# Reading side-chain changes in a DNA ligase minibinder

The starting design is a 75-residue, three-helix minibinder set against an ATP-dependent DNA ligase from Bacillaceae. Its first two helices lie along a helix near the target's C-terminus, while its third reaches a hydrophobic patch bordered by charged loops.

Target sequence: MFISPMLLQESTSPPEDYANVITELKLDGVRLIYSNVSGTPKLFTRHSLEVTHLFPEVTKVPLPKGIVLDGELISVNSQNKPDFPRLMERFRSDKVNTTIPIQYVAFDLLFYKGKQITQLPLIKRKTLLNEVIPTDTITVVTSQWVEGNSKTYFDVVKDYDLEGIIVKKPQSKYQAGKRSKDWLKIINYKYRMGKRSELVGKETGLLLYNQVGYKLQHMKFKTQKNREKLYEKYRQFLKNNIS

Starting design: MSEERREVVEDTNLVFFESLENMGVSDELALKIVRRAIEGYFRARRELGEDSSSDLAKDVAMLYRFFKEAIEEYD

Structure prediction before any mutation:
């Protein structure tokens, strides 16, 4: 069962620590919908493509029938930080590359015992989520969250060079496929596209985000014909936009 | 921009297109996402004003950052 994921709205600053909100870590990965409505687990991208065959590590974890989860697929590096380029490598092949470890971090429950629960408040959906995933495994975990404390949590995120936080209204319903102010992202970065003064902060010039990515980008395509096919398809675009 | 740098930038964006296809992104949307990422990358390079011709790993990291941001901006 695919449900179109609820989308985030960006905010420039976290609310005060006393605000009645749920605060979560923003994970640097790919959004996936997990469905076990029929008892046969399936995984869907945000664009409703079934990618179950790419992530057997997730579908092999025994979870209750009749559930649909909303979550983020991540790959962590040797420093236990999400590594988006490494995760993207899992998506480049039609074959499973188990040398790239992945985790599915569930943060919402959309179906419970075969019934859609998107009309329940988020805090109630979180309670049911903890019921269906009472104990984390190596591969499937629930997202950690706290009540309020968004400003303090964002300071910790900055200290650890993590992507950001997500702030959610605890009484909000799940708005499938919609970008909603009920779910706000606050990004930890000095650079914002479109403003020159924000670019002067030098953090973009010091892009410490995973220098290993250079080697990964030079991995050969599976065949020269496959690369040639992609290049031919996008040749005009590349010429127009990379000079 | 050097020929080597151009090839790295091109190949990185081909990786992005391949990944978007495998994520189920339509061709039309994929062009918008990758264009936004390329625009961010070149803007950042111009505004930094640093000699980065010898540091291709930073270019790839910048491209990935702007690609991730572009994915989240487009629906």
């Amino acid at each position: 069962m695919f449900i179109s994921p609820m989308l985030l709205q960006e905010s420039t600053s976290p609310p005060e620590d006393y605000a009645n909100v749920i605060t979560e870590l923003k994970l640097d990965g790919v959004r996936l919908i997990y469905s076990n409505v029929s008892g046969t687990p399936k995984l869907f991208t945000r664009h409703s493509l079934e990618v179950t065959h790419l992530f057997p590590e997730v579908t092999k974890v025994p979870l209750p029938k009749g559930i649909v989860l909303d979550g983020e697929l991540i790959s962590v590096n040797s420093q236990n930080k999400p590594d988006f380029p490494r995760l993207m490598e899992r998506f480049r092949s039609d074959k499973v590359n188990t040398t790239i470890p992945i985790q599915y971090v569930a943060f919402d429950l959309l179906f419970y015992k075969g019934k859609q629960i998107t009309q329940l408040p988020l805090i109630k959906r979180k309670t049911l989520l903890n019921e269906v995933i009472p104990t984390d495994t190596i591969t499937v975990v629930t997202s950690q969250w706290v009540e309020g404390n968004s400003k303090t949590y964002f300071d910790v995120v900055k200290d650890y060079d993590l992507e950001g936080i997500i702030v959610k209204k605890p009484q909000s319903k799940y708005q499938a496929g919609k970008r909603s102010k009920d779910w706000l992202k606050i990004i930890n970065y000095k650079y914002r596209m479109g403003k020159r003064s924000e670019l002067v902060g030098k953090e973009t010039g010091l892009l410490l985000y995973n220098q290993v990515g250079y080697k990964l980008q030079h991995m050969k395509f599976k065949t020269q014909k496959n690369r040639e096919k992609l290049y031919e398809k996008y040749r005009q675009f590349l010429k127009n936009n990379i000079s | 921009m050097s020929e080597e740098r151009r090839e790295v930038v091109e190949d990185t964006n081909l990786v992005f297109f391949e990944s978007l296809e495998n994520m189920g992104v339509s061709d039309e949307l994929a062009l918008k996402i990758v264009r936004r990422a390329i625009e961010g990358y070149f803007r950042a390079r111009r505004e930094l004003g640093e000699d980065s011709s010898s540091d291709l790993a930073k270019d790839v990291a910048m491209l990935y950052r702007f690609f991730k941001e572009a994915i989240e901006e487009y629906d």

All structures and binding effects described here come from computation, and none is an experimental finding. Each round changes the working design, meaning the best binder so far, and is compared with it.

## Round 1: D to P at position 11

Problem: Binder D11, in helix 1, forms a salt bridge with target R227. What does proline do here?

Solution: Predicted affinity decreases sharply, and the change is dropped. No reliable binding arrangement emerges. Proline cannot form the salt bridge and probably also disturbs the helix, since it lacks a backbone amide hydrogen.

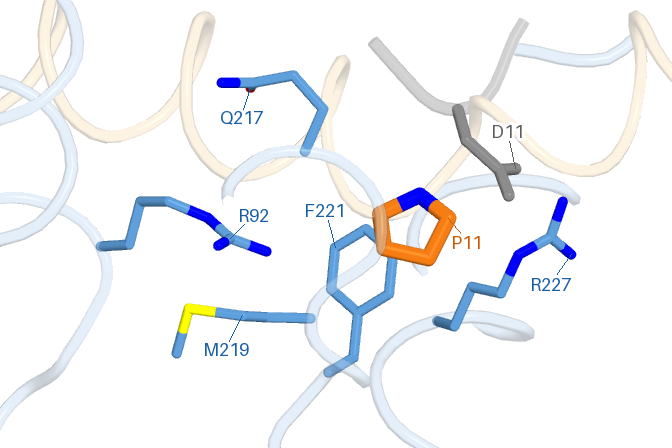
D to P at position 11 near target F221 and R227, with the old side chain gray, the new one orange and target residues blue. Dashes in these pictures mark polar contacts in a single prediction; some don't hold up in repeat predictions, and the text doesn't count them.

## Round 2: E to K at position 21, R to E at 35, L to F at 56

Problem: Binder E21 pairs with target K233 and hydrogen-bonds to Y234. Binder R35 rests on target F237, while L56 has no consistent partner. How does the combination fare?

Solution: Predicted affinity decreases greatly, so the working design stays. The variant cannot be placed confidently. Repulsion between the new lysine and target K233 is plausible, though no change is tested alone.

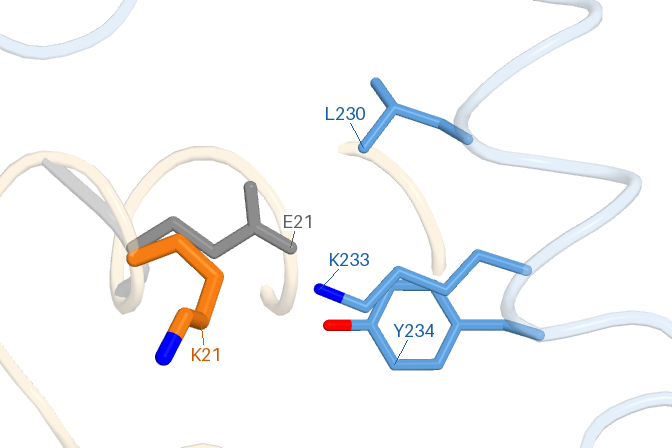
E to K at position 21, beside target K233 and Y234.

## Round 3: G to L at position 24

Problem: Binder G24, in the loop after helix 1, grazes target H47 and L49. What follows from adding a side chain?

Solution: A large decrease in predicted affinity rules leucine out. The binder's placement becomes uncertain, perhaps because the turn needs glycine's small size or backbone freedom.

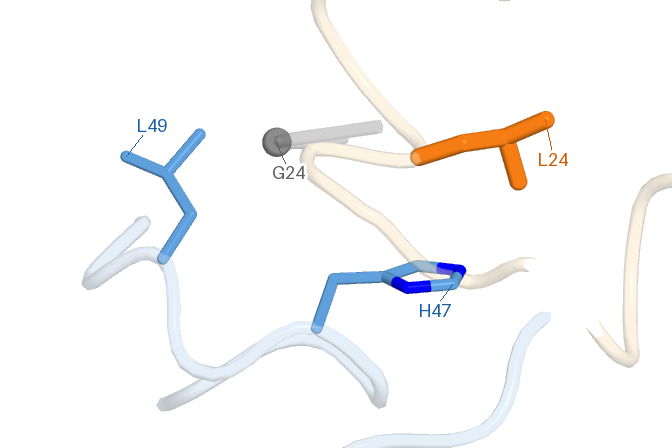
G to L at position 24, near target H47 and L49.

## Round 4: E to D at position 4, F to D at 17, D to E at 75

Problem: Binder E4 makes no lasting contact, and F17 lies against target Y234 and F237. Binder D75 touches target L7 and pairs with R46. What happens?

Solution: Predicted affinity decreases steeply, and nothing is kept. No dependable complex is modelled. Putting a charge against two aromatic rings at position 17 is a likely cause, but the other changes may contribute.

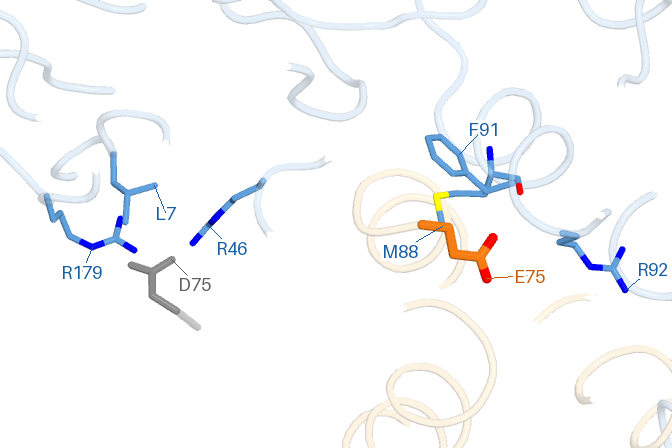
D to E at position 75, with target L7, R46 and R179.

## Round 5: L to G at position 14

Problem: Binder L14, in helix 1, nestles among target F221, R227, L230, Y231, Y234 and L238. How does glycine compare?

Solution: Predicted affinity decreases, so leucine stays. The glycine backbone hydrogen-bonds to target Y231, but the binder shifts, losing packing against target I242 and the salt bridge to R227. Leucine's fit probably holds the helix in place.

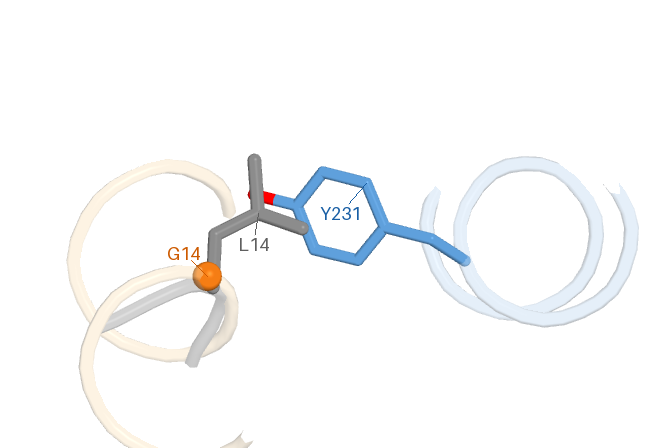
L to G at position 14, beside target Y231.

## Round 6: R to V at position 35

Problem: Binder R35, in helix 2, leans on target F237. What is the effect of valine?

Solution: Predicted affinity decreases markedly, and arginine remains. No convincing placement is found. Short, beta-branched valine may lack arginine's reach, and it generally suits helices less well.

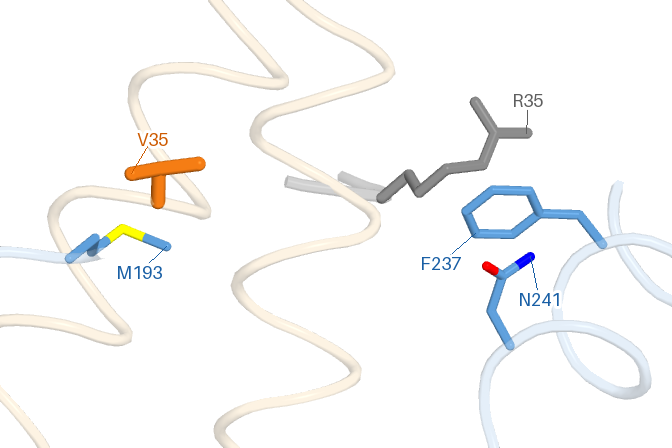
R to V at position 35, near target F237 and N241.

## Round 7: V to L at position 25

Problem: Binder loop residue V25 touches target H47. Does one extra carbon matter?

Solution: It brings a large decrease in predicted affinity, so valine stays. With no trustworthy complex, contacts cannot explain the result, though the loop may be sensitive to side-chain shape.

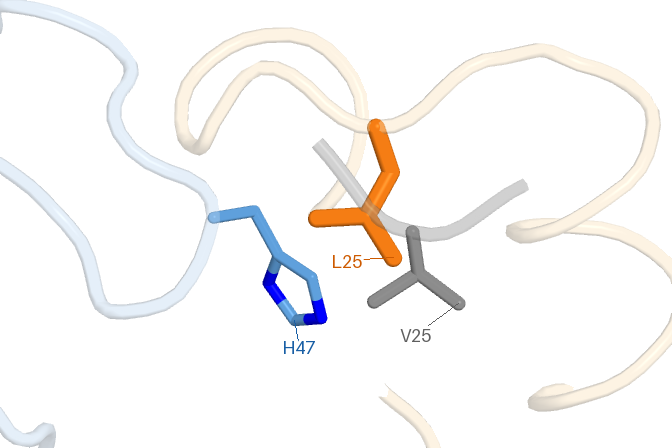
V to L at position 25, beside target H47.

## Round 8: L to F at position 48, F to E at 67, Y to F at 74

Problem: Binder L48 has no regular partner, F67 meets target F84, and the backbone of binder Y74 hydrogen-bonds to target R46. What do these changes do together?

Solution: Predicted affinity decreases strongly, and all are discarded. The binding arrangement is unresolved. Glutamate facing target F84 is a reasonable suspect, although its effect is not isolated.

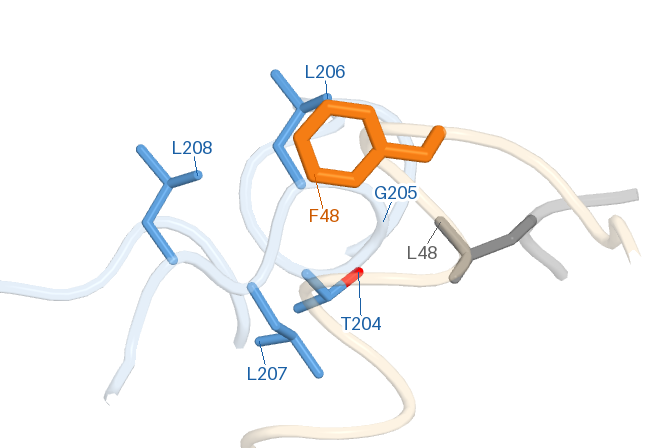
L to F at position 48, with target L206, L207 and L208.

## Round 9: N to L at position 13, S to I at 19, E to D at 72

Problem: Binder N13 brushes target L238 and I242, and binder S19 skims target M88 and R92. Binder E72 pairs with target K26 and K185, lies near E163 and bonds through its backbone to R179. What is the outcome?

Solution: Predicted affinity increases, and all three changes enter the working design. Binder L13 and I19 now press against the residues their predecessors only grazed, with I19 also reaching target F91. Binder D72 keeps the bridge to target K26, and its backbone bonds to R46. Fuller hydrophobic packing probably helps, but the credit belongs to the set.

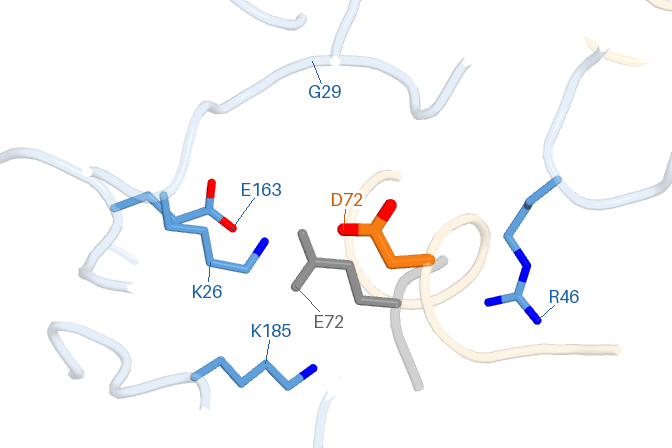
E to D at position 72, among target K26, R46, E163 and K185.

## Round 10: L to M at position 14, V to Y at 34, F to Y at 66

Problem: Binder L14 fills the hollow around target F221, L230 and Y231. Binder V34 touches target F237, and binder F66 just reaches target R192 and M193. How do the replacements fare?

Solution: Predicted affinity decreases sharply, leaving the working design as it is. The variant has no reliable placement. Tyrosine may crowd position 34, or methionine may fit less well than leucine, but these effects cannot be separated.

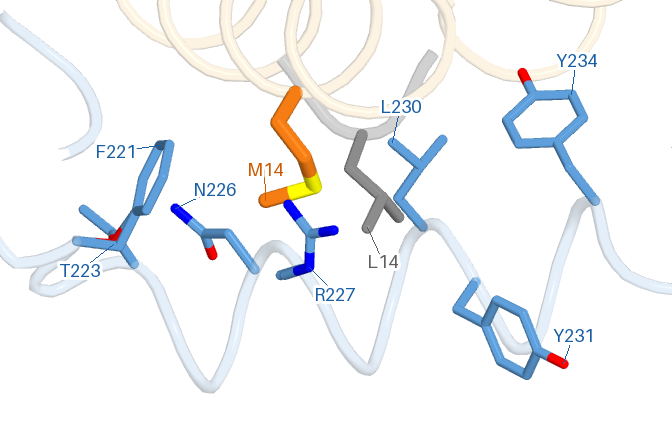
L to M at position 14, among target F221, R227, L230 and Y231.

## Round 11: R to L at position 35

Problem: Binder R35 still lies against target F237. How does leucine serve here?

Solution: Predicted affinity decreases greatly, and the change is dropped. Leucine contacts target Y234 and F237, but the binder sits differently. Since valine also fares poorly, as does the set containing glutamate, arginine's length or positive charge may matter.

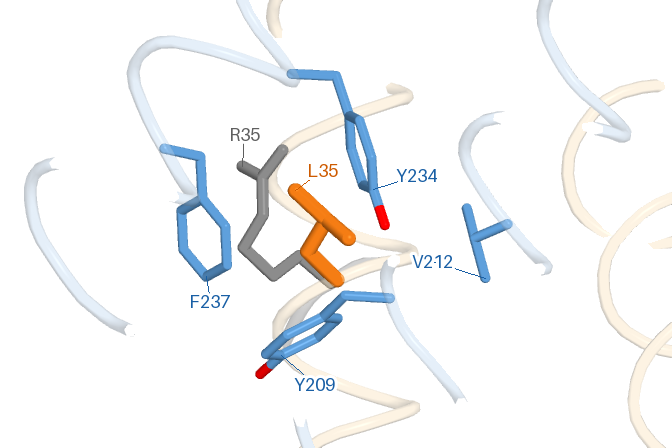
R to L at position 35, near target Y234 and F237.

## Round 12: D to K at position 27, S to I at 54, D to E at 72

Problem: Binder D27 pairs with target K233, while S54 has no stable contact. Binder D72 pairs with target K26 and bonds through its backbone to R46. What results?

Solution: Predicted affinity is essentially unchanged, so the working design stands. Binder K27 trades the salt bridge for packing against target K233 and Y234. Binder I54 finds no partner, and E72 keeps aspartate's bonds. These positions seem tolerant, though opposing effects could cancel.

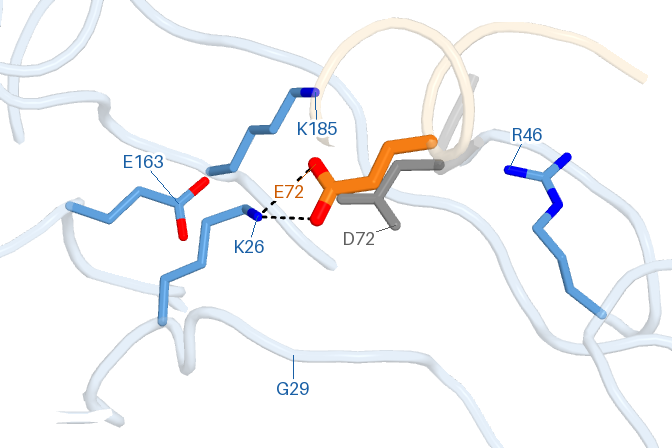
D to E at position 72, among target K26, R46 and E163.

## Round 13: D to P at position 11

Problem: Binder D11 still bridges to target R227, now in a helix carrying L13 and I19. What does proline do in this setting?

Solution: Predicted affinity again decreases steeply, and aspartate stays. Proline makes no lasting contact, the binder shifts, and its L14 loses touch with target R227. As in round 1, lost charge pairing and helix strain are both plausible causes.

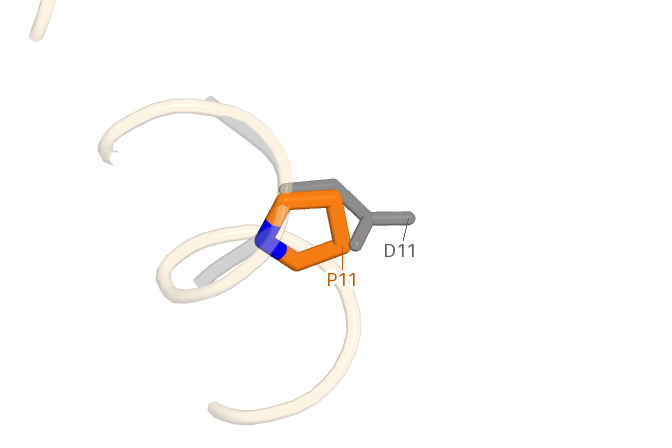
D to P at position 11, with no target residue close enough to be drawn.

## Round 14: D to L at position 75

Problem: D75, the binder's C-terminal residue, forms a salt bridge with target R46. What happens with leucine?

Solution: Predicted affinity increases, and L75 joins the working design. It rests against target T45, and its backbone hydrogen-bonds to T45 and the backbone of H47. Binder helix 1 also gains packing with target M219, L238 and I242. Together, these contacts appear to outweigh the lost salt bridge.

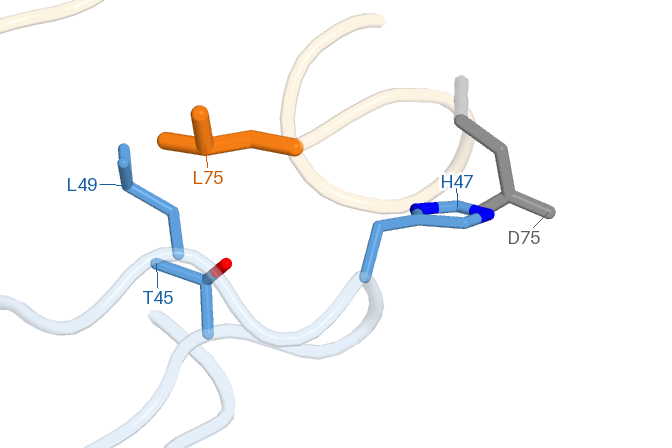
D to L at position 75, beside target T45, H47 and L49.

## Round 15: V to R at position 8, E to L at 73, Y to F at 74

Problem: Binder V8 touches target M219, and binder E73 grazes target R46, H47 and R179. The backbone of binder Y74 bonds to target H47. How does this set compare?

Solution: Predicted affinity holds about level, and the changes are not adopted. Binder R8 only brushes target Q217, and L73 takes over the backbone bond to target H47, which binder F74 hardly reaches. New helix 3 packing against target L216 and M219 may offset contacts lost from helix 1.

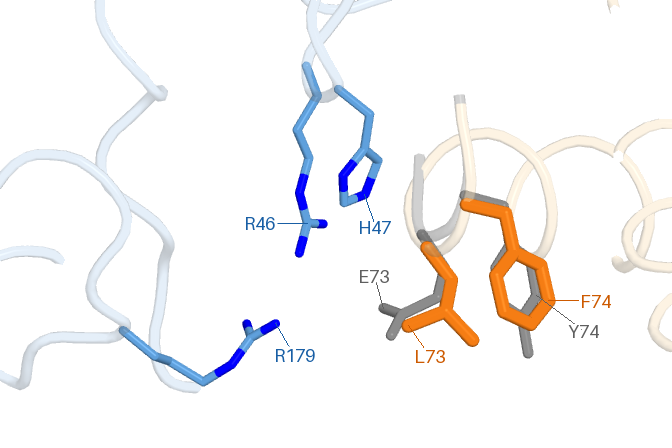
E to L at position 73 and Y to F at 74, near target R46, H47 and R179.

## The best design

The best design overall comes from round 14 and carries L13, I19, D72 and L75. Its predicted affinity is far above that of the start, and its interface is modelled with confidence.

Final sequence: MSEERREVVEDTLLVFFEILENMGVSDELALKIVRRAIEGYFRARRELGEDSSSDLAKDVAMLYRFFKEAIDEYL

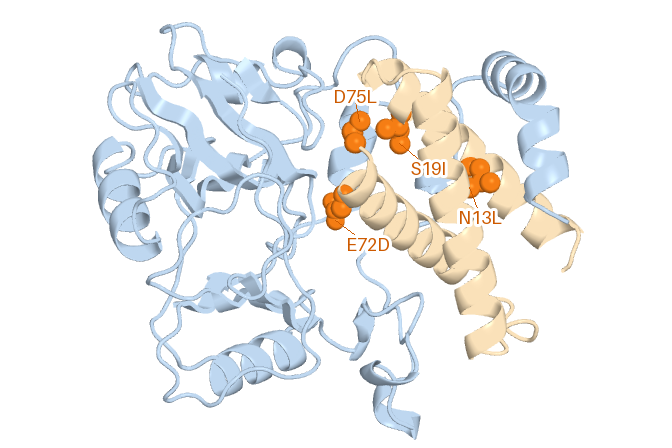
The whole final complex, with the target pale blue, the binder pale orange and side chains that differ from the start as orange spheres.

## What this target wants from a binder

The predictions favor a hydrophobic face on helix 1: L14 in the hollow around target F221 and Y231, F17 against target Y234 and F237, L13 by target L238 and I242, and I19 by target M88 and F91. Of these, only position 14 is tested alone. Acidic binder residues flank this face, with D11 meeting target R227 and E21 meeting target K233.

Elsewhere, the favored binder has a long, positive R35 against target F237 and aromatic Y64 and F67 against target F84 and M88. At position 75, beside target T45, leucine is preferred to aspartate, while either acid appears acceptable at 72.

The predictions argue against proline at binder position 11, glycine at 14, leucine at loop positions 24 or 25, and valine or leucine at 35. More tentatively, because the evidence comes from combined changes, they disfavor acids at 17 or 67, lysine at 21 and a bulky ring at 34.